# Designing a minibinder for the ion transport peptide-like protein of Dinothrombium tinctorium

Target sequence: MPKRSFASLGCLGVYNAAYFARVSRVCQDCYYMYRNDDLDTLCRSNCFNNEHFKKCLEALLLSNQKEDYNRMVMDLYGKK

Starting binder: NYYSELLRPFAPFFTERQKQAIKETLEEFERLQRRLERKRARGDTDGLEELERAVERARLRALDAAREAIHAALAQ

Predicted structure:
């Protein structure tokens, strides 16, 4: 249930299914690359608003898209 | 670059062929990425979408090379 996962991860912003899928895919790809079970959980923590997610972007050679991903995370996170 | 840092614990188990594949694919990705960055900086949209796709293919090849080497190391 995407909305339950959304809230349980600490996402308090506007639910955007495309953004949520995009950031979830980052964590999934990072896990599959390095096969570290804790990495997937840490990457998703605090609605992806964490240092592990940022490191996964670098690990997946997505550093040039950091601003785009940060915008998605902030929309989901809801810092209002 | 954190891509390289995450490879470091596994590197003692890489073959020379795996090391070369990782090096070549990463260098190609970085070359294409720099080309894309320059094209965007000058506002040149001619052929931009094709270059973006080429960068993505190079990224996936670099990730495949690293994943293949890491998974082989984990099987030891």
């Amino acid at each position: 249930m995407p909305k339950r996962s959304f809230a349980s991860l600490g996402c308090l912003g506007v639910y955007n299914a495309a953004y949520f899928a995009r950031v979830s895919r980052v964590c999934q790809d990072c896990y599959y690359m390095y096969r570290n079970d804790d990495l997937d959980t840490l990457c998703r923590s605090n609605c992806f608003n964490n240092e592990h997610f940022k490191k996964c972007l670098e690990a997946l050679l997505l550093s040039n898209q950091k601003e785009d991903y940060n915008r998605m995370v902030m929309d989901l996170y809801g810092k209002k | 670059n954190y891509y390289s840092e995450l490879l470091r614990p596994f590197a003692p188990f890489f073959t020379e062929r795996q090391k070369q594949a990782i090096k070549e694919t990463l260098e190609e990705f970085e070359r294409l990425q720099r080309r894309l960055e320059r094209k965007r900086a000058r506002g040149d949209t001619d052929g931009l979408e094709e270059l973006e796709r080429a960068v993505e293919r190079a990224r996936l090849r670099a990730l495949d090379a690293a994943r293949e080497a890491i998974h082989a190391a984990l099987a030891q």

All structures and binding effects here are predictions from modelled interfaces, not measurements.

## Helix 2 and the central contacts

Round 1 tests E37Q in helix 2 of the binder, where Glu37 only grazes the target's Asn64. Predicted affinity is essentially unchanged, and the starting design remains the running best. Gln37 has no stable contact, so the charge at this edge probably matters little.

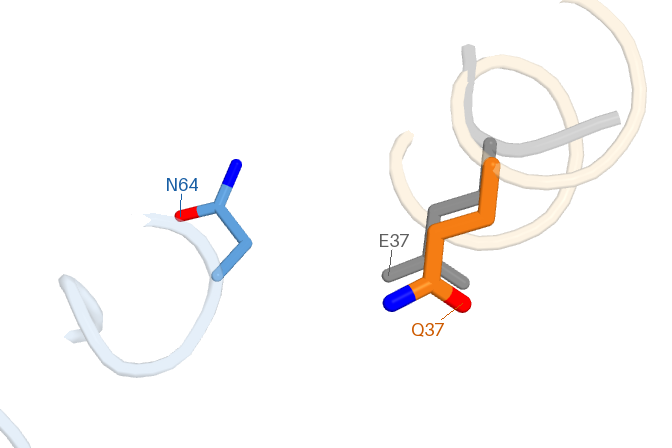
E37Q near target Asn64, with the old side chain in gray, the new one in orange and target residues in blue. The close-ups each come from a single predicted structure, whose polar contacts are dashed; the description keeps to bonds found in a majority of the models.

In round 2, F29L replaces a helix 2 ring that rests against target Leu61. Predicted binding is weaker, and the mutation is dropped. Leu29 still reaches Leu61, but binder Gln33 no longer lies against target Asn64, while the backbone of binder Tyr2 gains a hydrogen bond to target Glu58. The cost may come from this rearrangement more than from losing the ring itself.

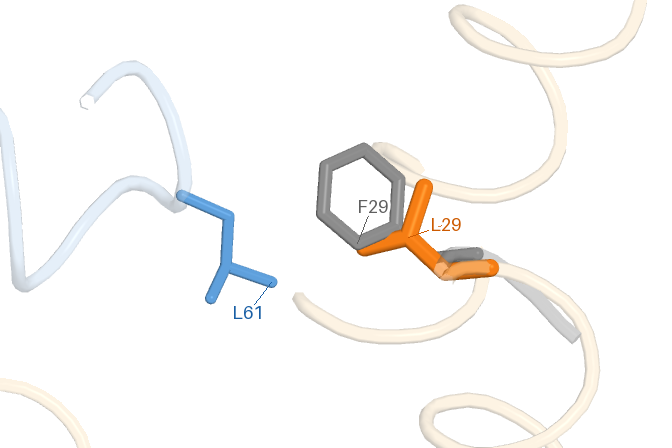
F29L beside target Leu61.

Round 3 makes I70F in helix 3, where Ile70 sits against target Tyr34. Predicted affinity decreases, so isoleucine stays. Phe70 meets the same tyrosine and gains no partner, suggesting that a rigid ring fits here less well than an aliphatic side chain.

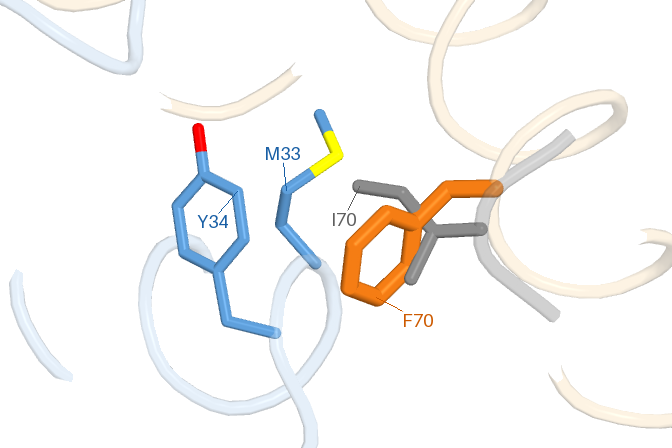
I70F with target Met33 and Tyr34.

Round 4 combines Y2F/R59K. Tyr2, in the binder's N-terminal loop, lies against target Lys55, Glu58 and Ala59. Arg59, in helix 3, hydrogen-bonds to the backbone of target Leu60 and contacts Leu61 and Leu62. The pair is predicted to be severely damaging and is discarded. No reliable binding arrangement emerges, leaving the new contacts unknown. Lysine may be a poor substitute for arginine's longer reach to the backbone, but the missing tyrosine hydroxyl could also matter.

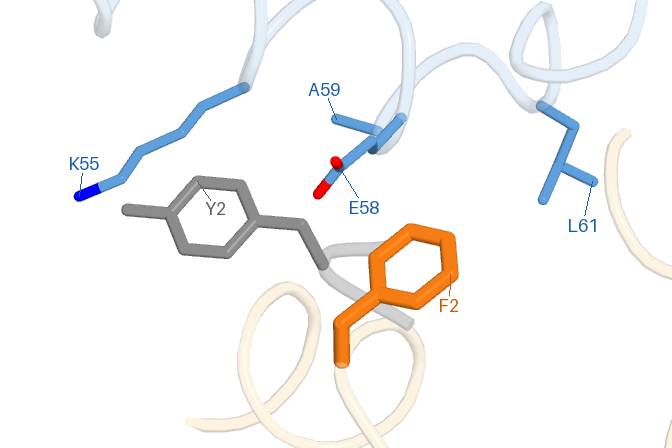
Y2F with target Lys55, Glu58, Ala59 and Leu61.

Round 5 changes two helix 3 residues with L63M/R67F. Leu63 touches the target's hydrophobic Met33, Leu60 and Leu61, and Arg67 lies along Met33. The predicted effect is negative, and neither mutation is kept. Met63 retains leucine's partners, and Phe67 adds target Tyr32 to Met33, so the contacts do not explain the decline.

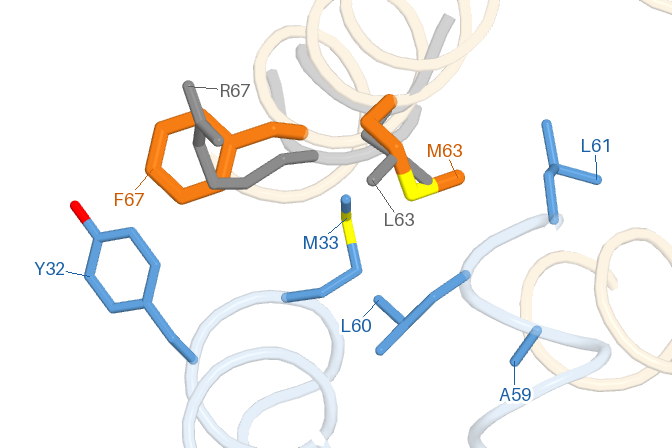
L63M/R67F with target Tyr32, Met33, Leu60 and Leu61.

L63F/H71M, in round 6, alters the same leucine along with His71, which hydrogen-bonds to the backbone of target Tyr32 and leans on Arg35. Predicted binding is much weaker, and the running best stands. Phe63 keeps Met33 and Leu60 but loses Leu61, while Met71 keeps Arg35 but cannot supply the hydrogen bond. Either loss could be responsible.

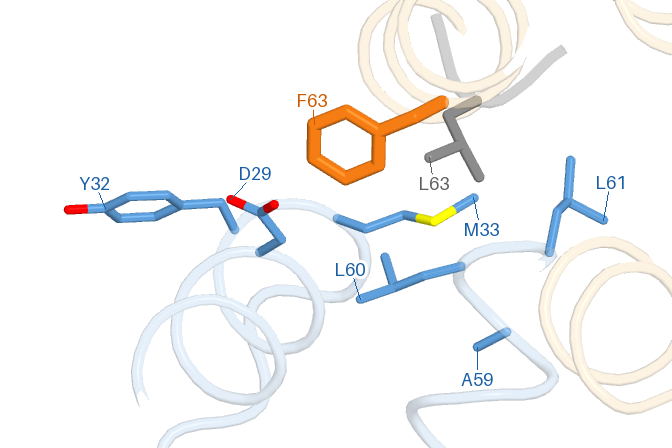
L63F among target Tyr32, Met33, Leu60 and Leu61.

## The outer parts of helix 2

Round 7 brings R40Q, at a binder arginine that just brushes target Asn64. The mutation is predicted to be tolerated, though it is not adopted. Gln40 has no lasting contact, and the original one was presumably too marginal to count.

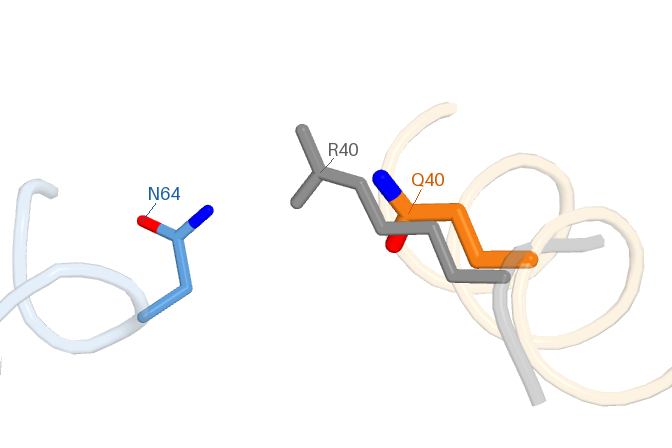
R40Q near target Asn64.

Round 8 reverses a charge with R17E, where binder Arg17 makes no regular contact with the target. Predicted binding holds steady, and the running best is unchanged. Glu17 is equally out of reach, which likely explains the indifference.

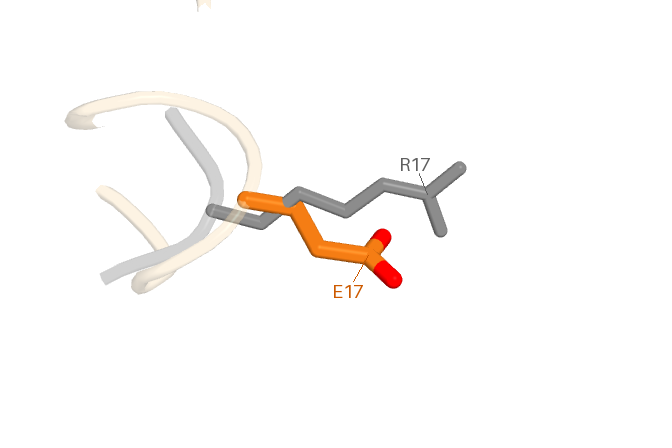
R17E, with no target residue near enough to show.

## The binder around target Met33 and Tyr34

Round 9 pairs Y3D/I70L. Binder Tyr3, in the N-terminal loop, covers target Ala59 and Leu61, while Ile70 meets Tyr34. The predicted effect is neutral, and the pair is set aside. Asp3 leaves the interface, binder Tyr2 loses Lys55 and Glu58, and Leu70 reaches Met33 as well as Tyr34. Binder Ser4 now touches Ala59, Leu6 touches Lys55, and Glu5 forms a salt bridge with that lysine. These gains may offset the losses.

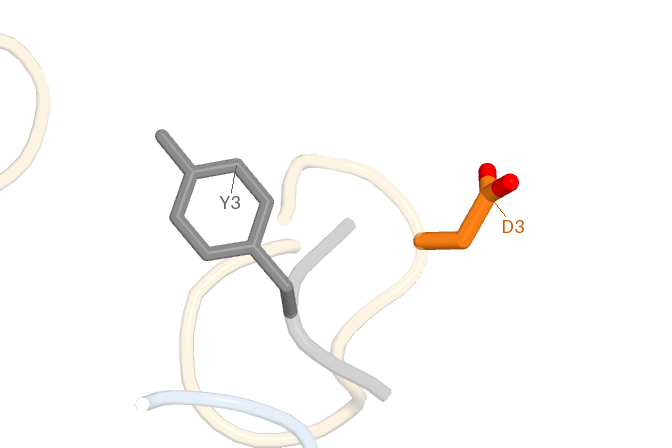
Y3D, with the old binder overlaid on the new pose and no target residue near enough to show.

Round 10 introduces L63I/A66L in helix 3. Leu63 contacts target Met33, Leu60 and Leu61, whereas Ala66 scarcely reaches Met33. Predicted affinity increases, and this design becomes the running best. Ile63 keeps the same partners, and Leu66 settles against Met33. Binder Ile70 also gains Met33 and Phe10 gains Tyr34, while Tyr2 loses Lys55 and Glu58 and Tyr3 loses Ala59. Fuller hydrophobic cover of the methionine is a plausible cause, although neither mutation is tested alone.

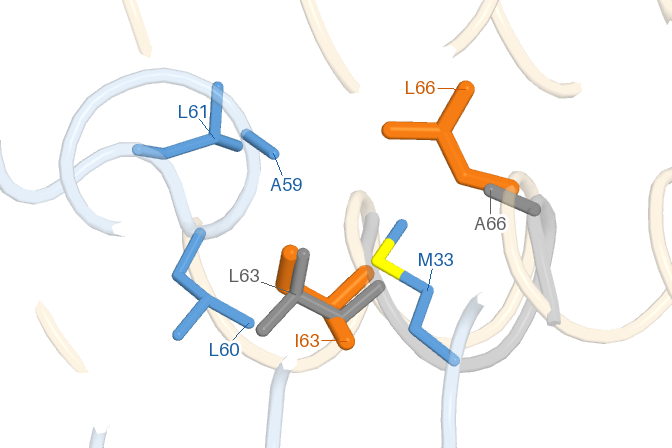
L63I/A66L with target Met33, Ala59, Leu60 and Leu61.

In round 11, L7N changes a helix 1 leucine that makes only glancing contact with target Tyr34. The mutation is predicted to strengthen binding and joins L63I/A66L in the running best. Asn7 both lies against Tyr34 and hydrogen-bonds to it. A short amide probably suits the polar side of this tyrosine, which leucine cannot satisfy.

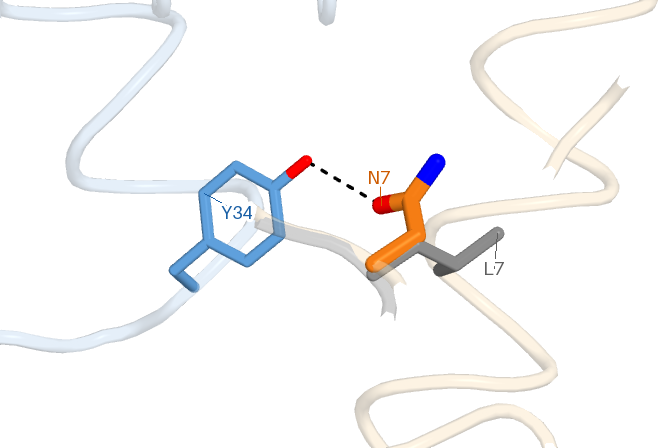
L7N beside target Tyr34.

## The binder facing target Leu61 and Arg35

Round 12 tries F29Y/Q33V in helix 2. Phe29 rests on target Leu61, and Gln33 contacts Asn64 and hydrogen-bonds to it. Predicted affinity stays about level, so the pair is not retained. Tyr29 adds a hydrogen bond to the Leu61 backbone, and binder Ile63, which has slipped off Leu61 in the running best, regains it. Val33 hardly reaches Asn64, so one hydrogen bond may simply be traded for another.

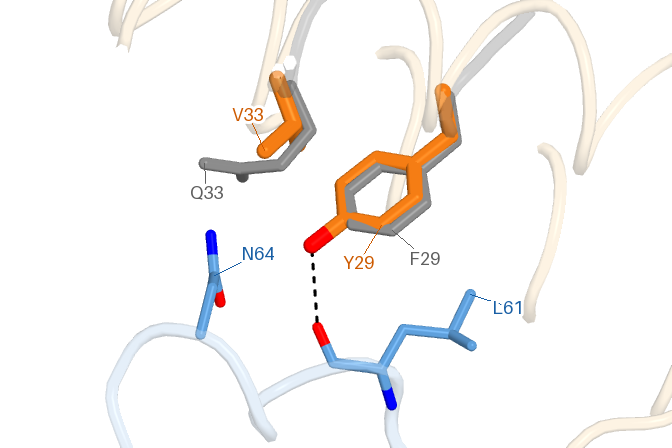
F29Y/Q33V with target Leu61 and Asn64.

Round 13 applies F29L to the current running best, again replacing the ring against target Leu61. This time the predicted effect is neutral, and Phe29 stays. Leu29 keeps the contact, without the disturbance at Asn64 seen in round 2. The effect of this mutation seems to depend on the rest of the binder.

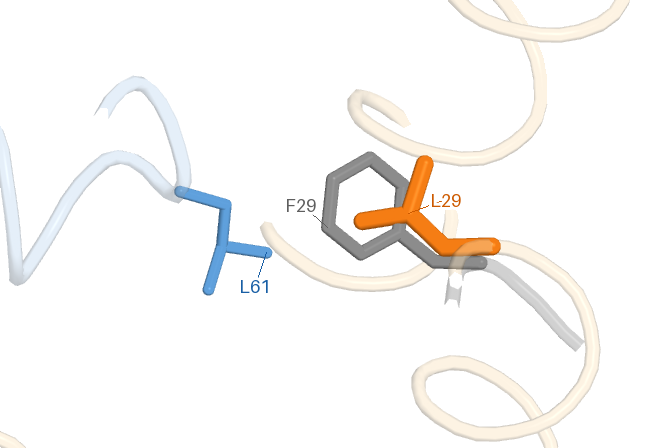
F29L against target Leu61.

Round 14 joins F29I/L74A, changing both Phe29 at target Leu61 and Leu74, which sits late in helix 3 against target Arg35. Predicted affinity decreases sharply, and both are discarded. The binder shifts position: Ile29 has no stable contact, Ala74 meets Tyr32 instead, and binder His71 also loses Arg35, although Ile63 picks up Leu61. Weakening separate supports together may unseat the binder, but their shares cannot be told apart.

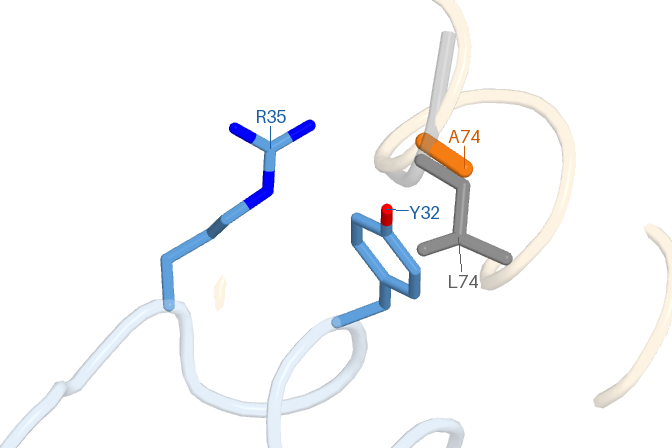
L74A with target Tyr32 and Arg35, the old binder overlaid on the new pose.

## Helix 1 and its neighbours

Round 15 makes L6M/N7K in helix 1. Leu6 nestles against target Tyr34, Lys55 and Cys56, and Asn7 hydrogen-bonds to Tyr34. The predicted effect is strongly negative, leaving the running best in place. Met6 keeps only Tyr34, and Lys7 finds no steady partner. Binder Glu5 loses its contact and salt bridge with Lys55, and Phe10 loses Tyr34. Binder Tyr2 and Tyr3 recover earlier contacts, apparently too little to make up for a loosened helix 1.

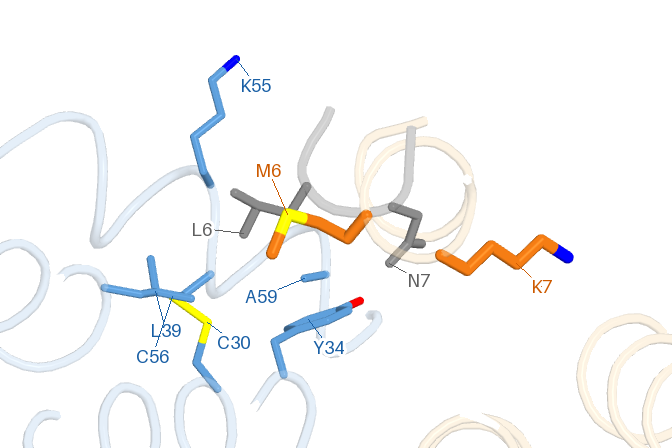
L6M/N7K with target Tyr34, Lys55 and Cys56.

Round 16 tests L26K/I70V. Leu26, in helix 2, touches target Leu61, and Ile70 spans Met33 and Tyr34. The pair is predicted to be tolerated but is not carried forward. Lys26 still contacts Leu61, probably through its hydrocarbon stem, while the shorter Val70 loses Met33. Compensation may come from binder Ile63 reaching Leu61, and from Ser4 touching target Glu58 and hydrogen-bonding to the Lys55 backbone.

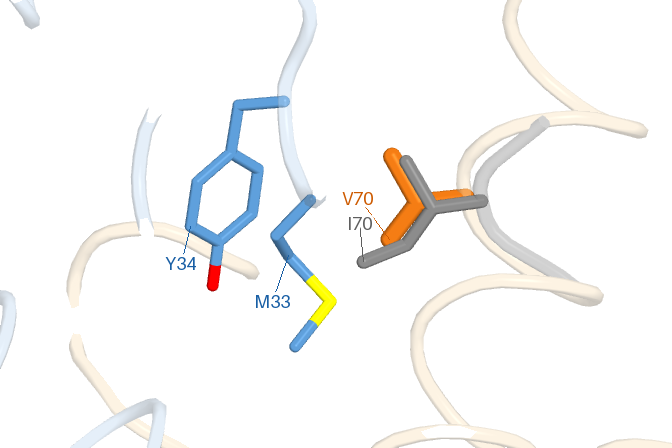
I70V with target Met33 and Tyr34.

In round 17, F10Y/F29N changes the binder rings that meet target Tyr34 and Leu61, respectively. Predicted binding is about the same, and so the running best remains. Tyr10 preserves the Tyr34 contact, Asn29 only skims Leu61, and binder Leu74 loses Arg35. Position 29 thus seems less essential in this design than its original contact would suggest.

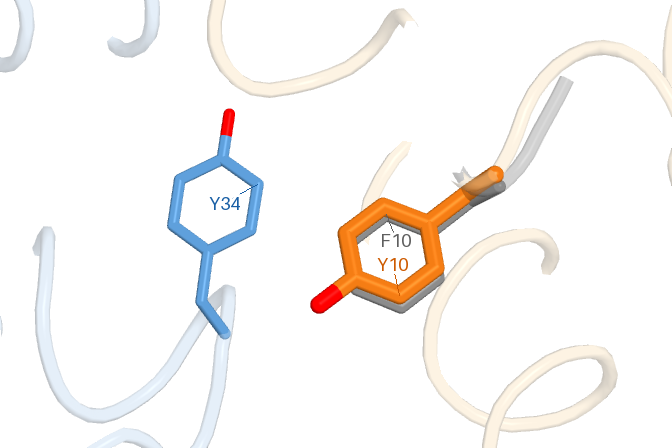
F10Y beside target Tyr34.

Round 18 tests N7M, replacing the binder asparagine that hydrogen-bonds to target Tyr34. It is predicted to weaken binding, and Asn7 is kept. Met7 merely brushes the tyrosine, and binder Leu66 loses target Met33. Since leucine and methionine both fall short of asparagine, the short hydrogen-bonding side chain is the likely advantage.

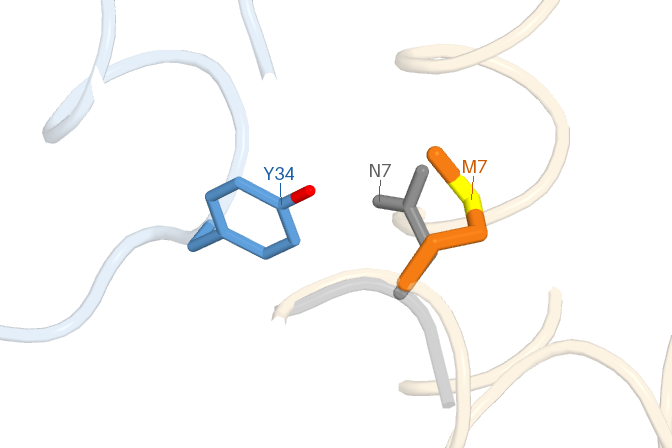
N7M beside target Tyr34.

## What the target wants from a binder

The overall best is the round 11 design, carrying L7N/L63I/A66L. Its modelled interface is confident, and its predicted binding is much stronger than that of the starting design.

Final binder: NYYSELNRPFAPFFTERQKQAIKETLEEFERLQRRLERKRARGDTDGLEELERAVERARLRAIDALREAIHAALAQ

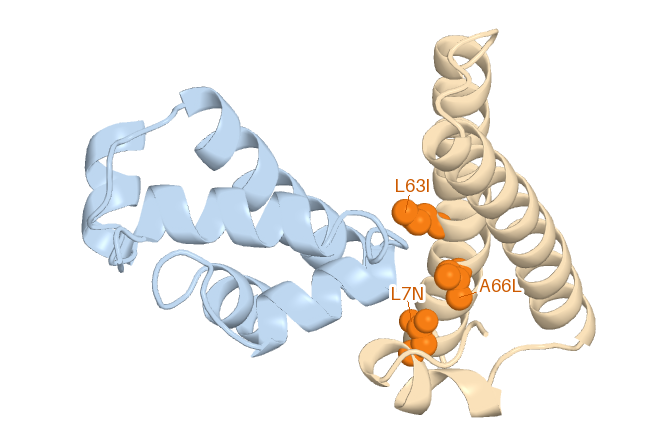
The final complex, with the target in pale blue, the binder in pale orange and the mutated side chains as orange spheres.

The predictions favor hydrophobic cover of target Met33, Tyr34 and Leu60. Binder Ile63 meets Leu60, Leu66 and the stem of Arg67 meet Met33, and Ile70 spans Met33 and Tyr34. Tyr34 also takes a ring at binder position 10, leucine at 6 and, most clearly, a hydrogen-bonding asparagine at 7. Leu6 extends to target Lys55 and Cys56, beside the salt bridge from binder Glu5 to Lys55.

They also favor keeping binder Arg59 and His71, which hydrogen-bond to the target backbone at Leu60 and at Tyr32 and Met33, respectively, and Leu74 against target Arg35. That evidence is less direct, since each is changed only as part of a pair. Binder positions 26, 29 and 33, facing target Leu61 and Asn64, allow more variety, and the charges at 17, 37 and 40 appear to matter little.

The predictions argue against phenylalanine at binder position 70 and long side chains at 7. More tentatively, they disfavor methionine or phenylalanine at 63, and trimming positions 29 and 74 together.